# Substitutions in a minibinder against a cyanobacterial acetyltransferase

The target was a Gcn5-related N-acetyltransferase from Cyanobacteriota, or possibly one domain of it. Its binding site ran across several strands and the neighbouring helices and loops, mixing aliphatic and aromatic side chains with polar groups and exposed backbone.

Target sequence: MDLESNWPQGYHLVQGSSLDRARLVATIGSAYAELGATQLGHLTKTVELYLTSPSTLWWLEKSGSTARVGFTATQSDTLGCLWLGPSINQLTGELQAYIYLVYVAPTYRRQGLGRKLMEHAKQWASHEGYSQLSLQVFTKNAPALKLYKSLGYQTQATLLTLEV

The binder had 63 residues and met the target through two helices and a C-terminal tail.

Starting binder sequence: MPFSPEEERRRERARRQLEKQIEEYKRRAAAGDEEGKNILRALLMVYDRYFVRGGRFEDFILI

Structure prediction before any mutation:
Amino acid sequence: MDLESNWPQGYHLVQGSSLDRARLVATIGSAYAELGATQLGHLTKTVELYLTSPSTLWWLEKSGSTARVGFTATQSDTLGCLWLGPSINQLTGELQAYIYLVYVAPTYRRQGLGRKLMEHAKQWASHEGYSQLSLQVFTKNAPALKLYKSLGYQTQATLLTLEV
Amino acid sequence: MPFSPEEERRRERARRQLEKQIEEYKRRAAAGDEEGKNILRALLMVYDRYFVRGGRFEDFILI
Repeated sequence: MDLESNWPQGYHLVQGSSLDRARLVATIGSAYAELGATQLGHLTKTVELYLTSPSTLWWLEKSGSTARVGFTATQSDTLGCLWLGPSINQLTGELQAYIYLVYVAPTYRRQGLGRKLMEHAKQWASHEGYSQLSLQVFTKNAPALKLYKSLGYQTQATLLTLEV
Repeated sequence: MPFSPEEERRRERARRQLEKQIEEYKRRAAAGDEEGKNILRALLMVYDRYFVRGGRFEDFILI
């Protein structure tokens, strides 16, 4: 069932496909660039590894938006994205649902759209039969951390690094 | 980049656990369990990702 009825007026999700590979790489690149990432060459391999069934991809769209052309145009006009699918919990070895990407473009933020994407992800995971939904987030991404805490996510592990 | 000995041990433990789950869900899918069919597809995909295609557990995309 489509969950559009819970979206702010004019917004809805459109399911993506493997044809969206370039658009997805560009979207992840935009998100990483906002966090100051300078090494983005690994994204193509990661997308190839994770963008397969039963993983699923949704694009956030707004009614009345002007049609966009080509991969470059869709890249500049992406309002939001939700990409999720299966993963292995490294502690238990068990299957879990995992959010690979949740993104809302800067000009569309502060309207509750990120929260709605996360609600969609939870409903999808439950519908598919998963008992757990997990994600990772960079510690310097304070807006995302604030959102996830407000949704009840609990820290399960901390990645620590030492410069050598 | 080869896996470290510690990574290999973690991977082997996860592989065995996943194979156990795959066998269980094969039985459930064969019995007509629709959620079981969904989970089986997911299990097979992650098995392929990590143990056939060599994906590292730490290669997740972060946001």

All structures and binding effects described here were predicted by computation, and none was measured in a laboratory. Each candidate was built from the best design so far, called the template, and compared with it.

## R41L

The R41L candidate was predicted to bind less tightly than the template and was set aside. In the template, R41 on the binder's second helix only grazed target P54. With leucine there, the binder could not be placed reliably on the target. So marginal a contact did not explain the loss.

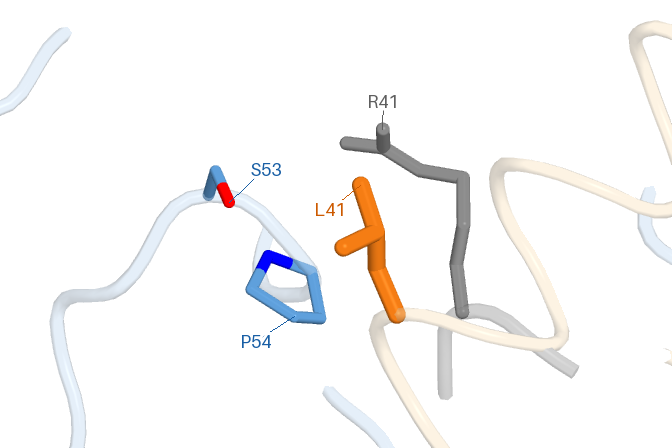
R41L is shown with the old side chain in gray, the new one in orange, and target S53 and P54 in blue. Only one of the repeated predictions is pictured each time, with dashes for its possible hydrogen bonds; the description keeps to bonds found in a majority of the models.

## R56V/I63E

Carrying R56V/I63E, the binder was expected to attach less firmly, so the template stayed. Binder R56, in the tail, had just brushed target Y50, while the terminal I63 lay against target Y32, L101 and V102. The candidate had no trustworthy binding geometry. A carboxylate may have been costly among those largely nonpolar side chains, but the effects of the two substitutions could not be separated.

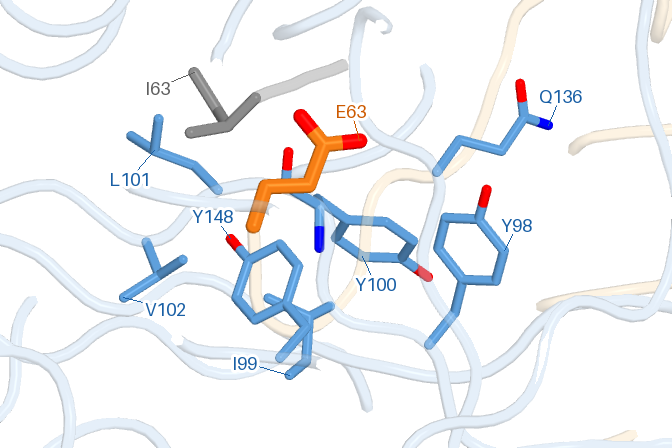
I63E is shown near target Y100, L101 and V102, with the candidate laid onto the template's pose.

## L18V

With L18V, the binder held the target far more firmly in the prediction, and this candidate became the template. On the binder's first helix, both leucine and valine rested against target I88. The shorter side chain may have let the helix settle more comfortably there, although the unchanged partner left the size of the gain unexplained.

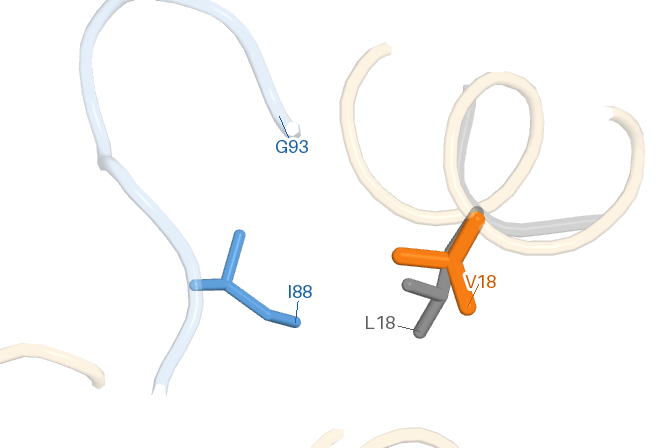
L18V is shown beside target I88 and G93.

## L62I

Predicted binding stayed about level with L62I, which was not kept. The tail leucine had touched target Y32, Q136 and F138, whereas isoleucine lay along target L135, Q136 and V137. Binder I61 also gained contact with target Y32. The tail appeared to have traded one packing arrangement for another of similar worth.

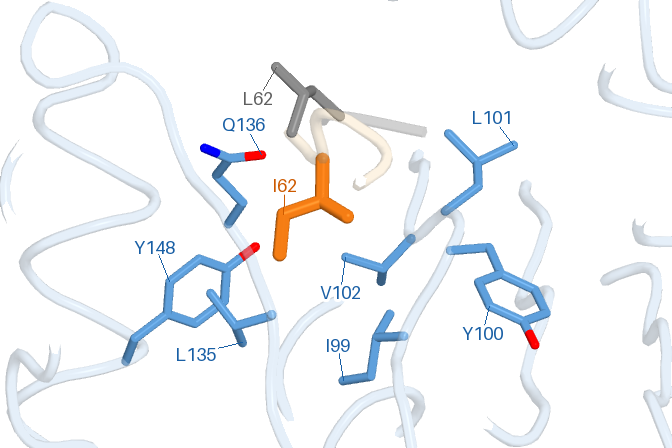
L62I is shown among target residues including Y100, L135 and Q136.

## Q17R

The Q17R candidate was computed to bind about as tightly as the template and did not replace it. Glutamine on the binder's first helix had rested on target G93. Arginine kept that contact, adding a hydrogen bond to the backbone of target T92 and a salt bridge with target E94. The cost of desolvating and ordering a long charged side chain may have cancelled their benefit.

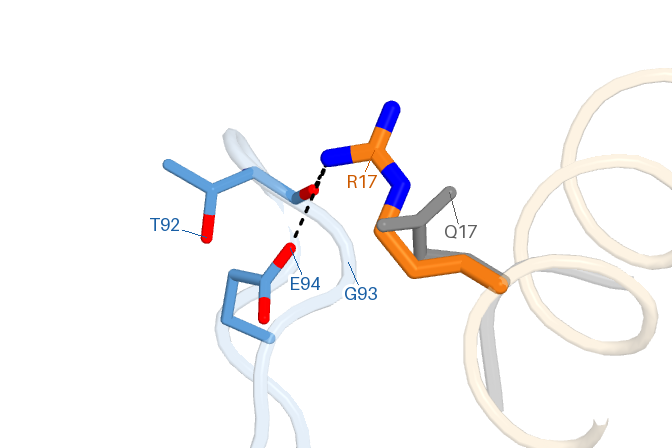
Q17R is shown with target T92, G93 and E94.

## E35K

Carrying E35K, the binder was predicted to attach more firmly, and the substitution joined L18V in the template. Glutamate on the binder's second helix had contacted target G129. Lysine also reached target E128 and hydrogen bonded to the backbone of target S126. A positive charge plausibly suited this spot, where the end of a target helix presented backbone carbonyls beside an acidic side chain.

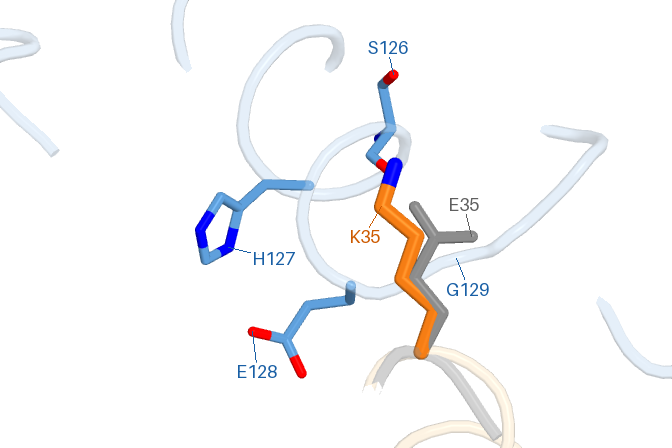
E35K is shown with target S126, H127, E128 and G129.

## K35R/L62I

With K35R/L62I, the modelled binder held the target about as firmly, and neither substitution was kept. Arginine at binder position 35 stayed against target G129, but bonded to the backbone of target H127 instead of S126 and no longer touched E128. In the tail, position 62 exchanged target I28, W83 and Y100 for I99, L135 and Q136. Since L62I alone had made little difference earlier, either cation probably served at position 35.

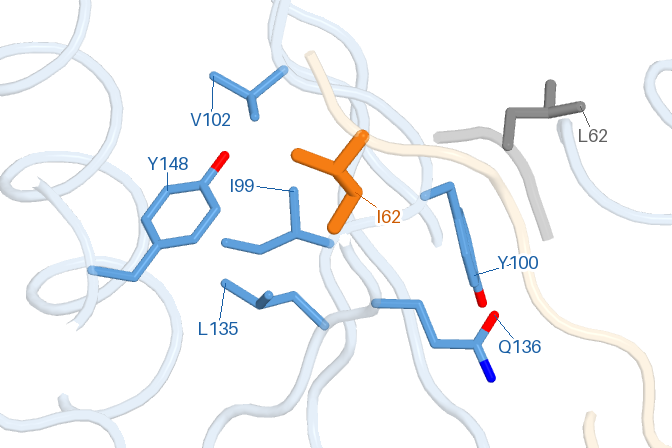
L62I is shown near target I99, L135 and Q136, with the old binder laid onto the new pose.

## I63Y

I63Y left predicted binding roughly where it was, and the template retained isoleucine. That terminal residue had touched target L101. Tyrosine instead met target A31, E34, L35, Y103 and R109 and hydrogen bonded to E34 and R109, while its backbone bonded to target Y148. These added contacts brought no clear advantage, perhaps because pinning down a mobile chain end carried its own cost.

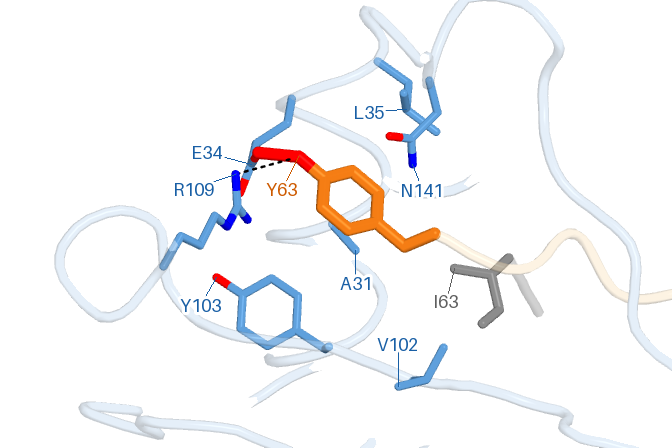
I63Y is shown near target A31, E34, L35, Y103 and R109, with the old binder laid onto the new pose.

## M45S/F60I

The M45S/F60I candidate was predicted to bind more tightly and became the template. Methionine on the binder's second helix had lain against target P54 and P86. Serine kept the P54 contact and hydrogen bonded to target T52. In the tail, phenylalanine had only skimmed target Y32 and T46, whereas isoleucine nestled against target Y50 and Y98. The gain could have come from a small hydroxyl suiting the polar loop, from better packing on the tyrosines, or from both.

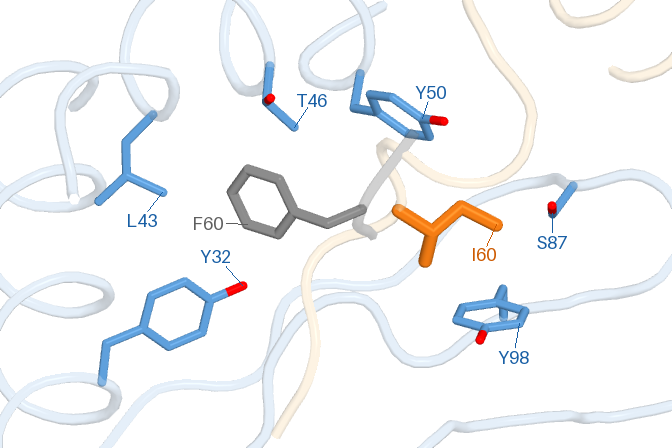
F60I is shown with target Y32, T46, Y50 and Y98.

## N38V/I60L

Carrying N38V/I60L, the binder was expected to attach less firmly, and the pair was dropped. N38 on the binder's second helix had hydrogen bonded to the backbone of target E128. Valine still touched that residue, but its side chain could not make the bond. Nearby, binder K35 lost its bond to target S126 and its packing against H127 and E128.

Leucine at binder position 60 kept target Y50 and Y98 and added Y100. The disrupted polar network thus seemed the likelier cause, though neither substitution was tested alone.

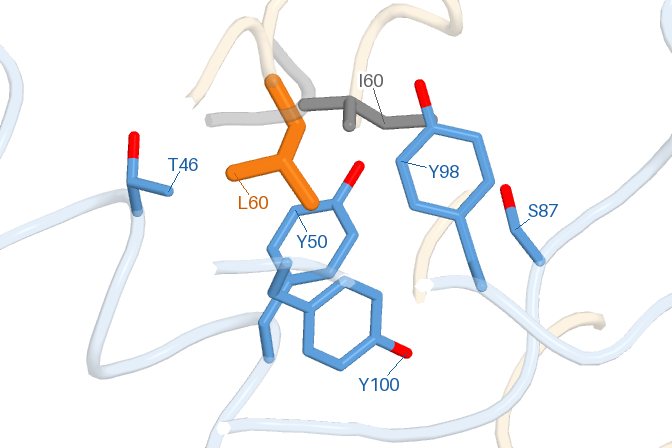
I60L is shown with target Y50, Y98 and Y100.

## I61Q

With I61Q, the binder held the target about as firmly in the calculation, leaving the template unchanged. The tail isoleucine had leaned on target Y32, and glutamine contacted target Q136 instead. Tolerance of a polar replacement suggested that this hydrophobic contact was dispensable.

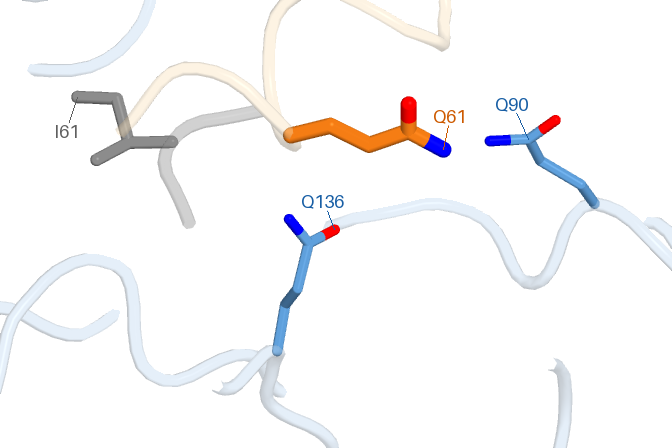
I61Q is shown near target Q90 and Q136, with the old binder laid onto the new pose.

## R41H/Y50E

Predicted binding went down with R41H/Y50E, both on the binder's second helix, and the candidate was set aside. Where arginine had scarcely reached target S53 and P54, histidine bonded to the former and packed against the latter. Glutamate preserved the hydrogen bond from binder position 50 to target Y50 but gave up the ring's contact with target I88.

Binder A42 also lost contact with target Y130, binder S45 its bond to target T52, and binder V46 its contact with target S87. Replacing an aromatic ring with a charge beside a hydrophobic strand may have unsettled the helix, but R41H could also have contributed.

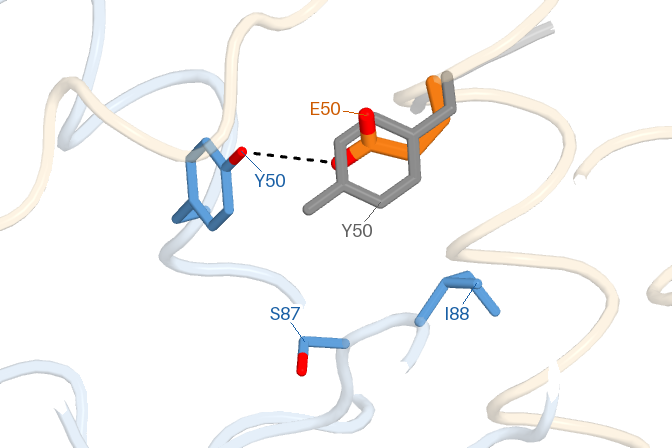
Binder Y50E is shown with target Y50, S87 and I88.

## R53L/L62F

The R53L/L62F candidate was modelled as binding about as tightly as the template and was not adopted. At position 53 on the binder's second helix, leucine touched target L49 as arginine had, suggesting that an aliphatic surface was enough. In the tail, phenylalanine kept leucine's contact with target Q136 and added target F138, with no evident net benefit.

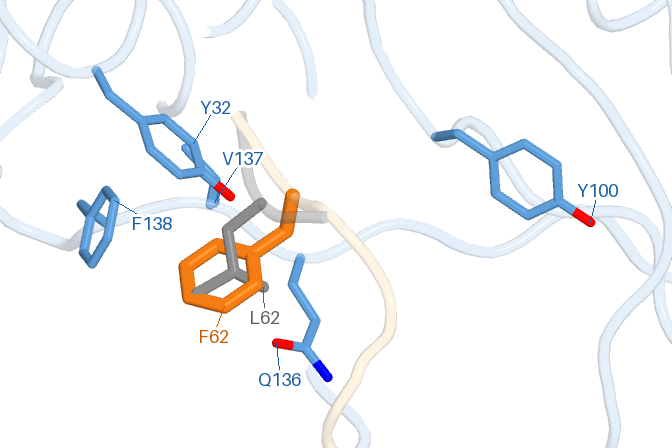
L62F is shown with target Q136, V137 and F138.

## I63Q

Carrying I63Q, the binder was predicted to attach with much the same firmness, so isoleucine stayed. In this template it lay against target A31, Y32 and L35. Glutamine moved to target L101, V102 and V137, hydrogen bonded to the backbone of target Y100 and V102, and paired its own backbone with those of target Q136 and F138. These polar interactions may simply have made up for the packing left behind.

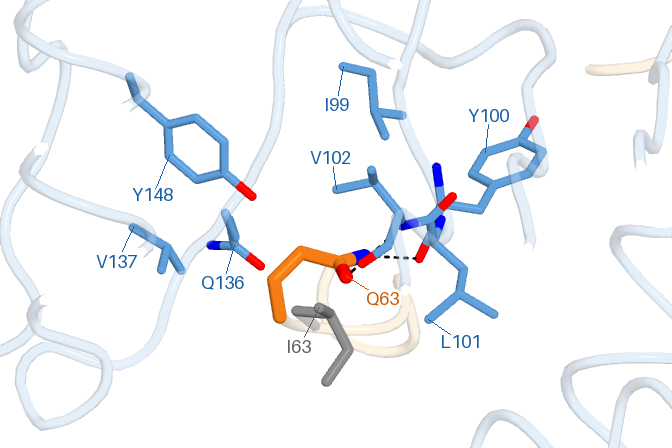
I63Q is shown with target Y100, L101, V102, Q136 and V137.

## R41E/R49L

With R41E/R49L, the binder held the target far less firmly in the prediction, and the pair was discarded. R49 on the binder's second helix had hydrogen bonded to target Y100 and to the backbone of target L49 and P86, while resting on target Y50. Leucine offered only packing against target L49 and Y50. Glutamate at binder position 41 bonded to target S53 and packed against P54, both of which arginine had merely grazed.

Binder S45 and Y50 also lost their bonds to target T52 and Y50, respectively, and binder R53 left target L49. Removing the guanidinium network of binder R49 seemed the likeliest cause, although R41L had already shown position 41 to be sensitive.

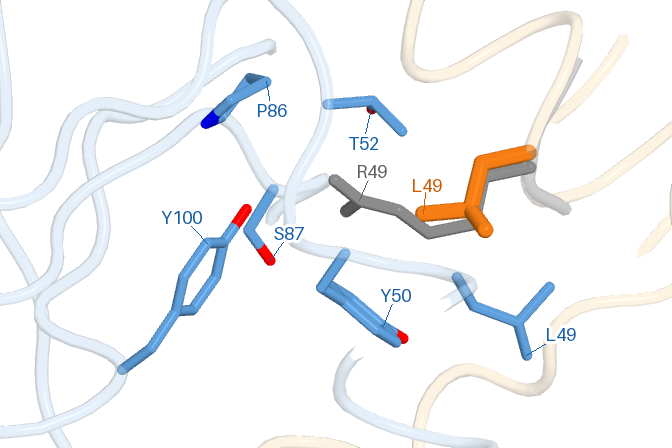
Binder R49L is shown with target L49, Y50, P86 and Y100.

## Q21L

Computed binding fell with Q21L, and the template kept glutamine. From the binder's first helix, its amide had hydrogen bonded to the backbone of target G93 and L95 while the side chain lay against target E94. Leucine found no stable partner. Binder Q17 gained a bond to the backbone of target T92, but this apparently did not compensate.

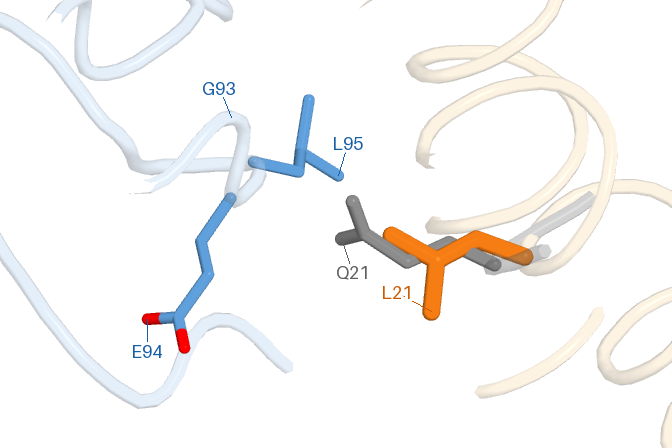
Q21L is shown with target G93, E94 and L95.

## I63A

The I63A candidate was predicted to bind about as tightly as the template and was not taken forward. The terminal alanine gave up isoleucine's contacts with target A31, Y32 and L35 and formed a backbone-to-backbone hydrogen bond with target Q136. Binder I61 picked up target Y100. A large terminal side chain therefore appeared unnecessary.

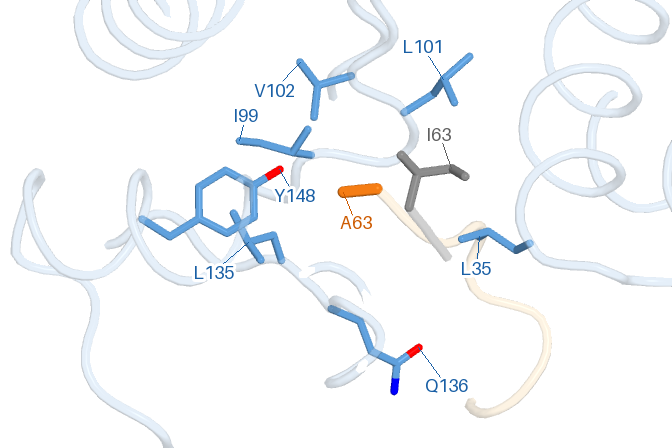
I63A is shown with target L35, L101, V102 and Q136.

## L18V/E35K/M45S/F60I

The best design overall carried L18V/E35K/M45S/F60I. It was predicted to bind far better than the starting design, and its interface was modelled with confidence.

Final binder sequence: MPFSPEEERRRERARRQVEKQIEEYKRRAAAGDEKGKNILRALLSVYDRYFVRGGRFEDIILI

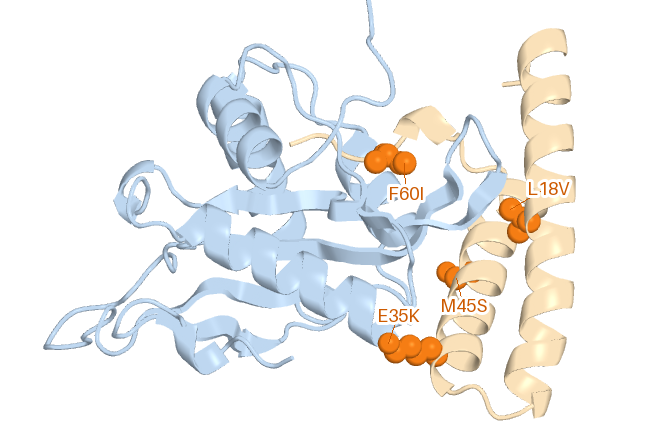
The whole final complex is shown with the target in pale blue, the binder in pale orange, and the side chains that differ from the start as orange spheres.

## What the predictions favored against this target

The predictions favored a hydrophobic centre, with binder V18, I39, A42, L43, V46 and Y50 covering the patch formed by target P86, I88, L95 and Y130. Valine was strongly preferred to leucine at binder position 18. The roles of binder positions 39, 42, 43 and 46 rested on contacts alone.

Around that centre, they favored polar side chains that reached the target's backbone: an amide at binder position 21, a cation at 35, and probably asparagine at 38 and arginine at 49. Binder S45 and I60 were favored as a pair, placing a small hydroxyl by target T52 and a branched hydrophobe on target Y50 and Y98.

The predictions argued against leucine at binder positions 21 and 41, and against R56V/I63E, N38V/I60L, R41H/Y50E and especially R41E/R49L, without isolating the blame within any pair. Binder positions 17, 53 and 61 to 63 tolerated several substitutions, and the end of the tail changed partners readily, but extra contacts at these positions did not improve predicted binding.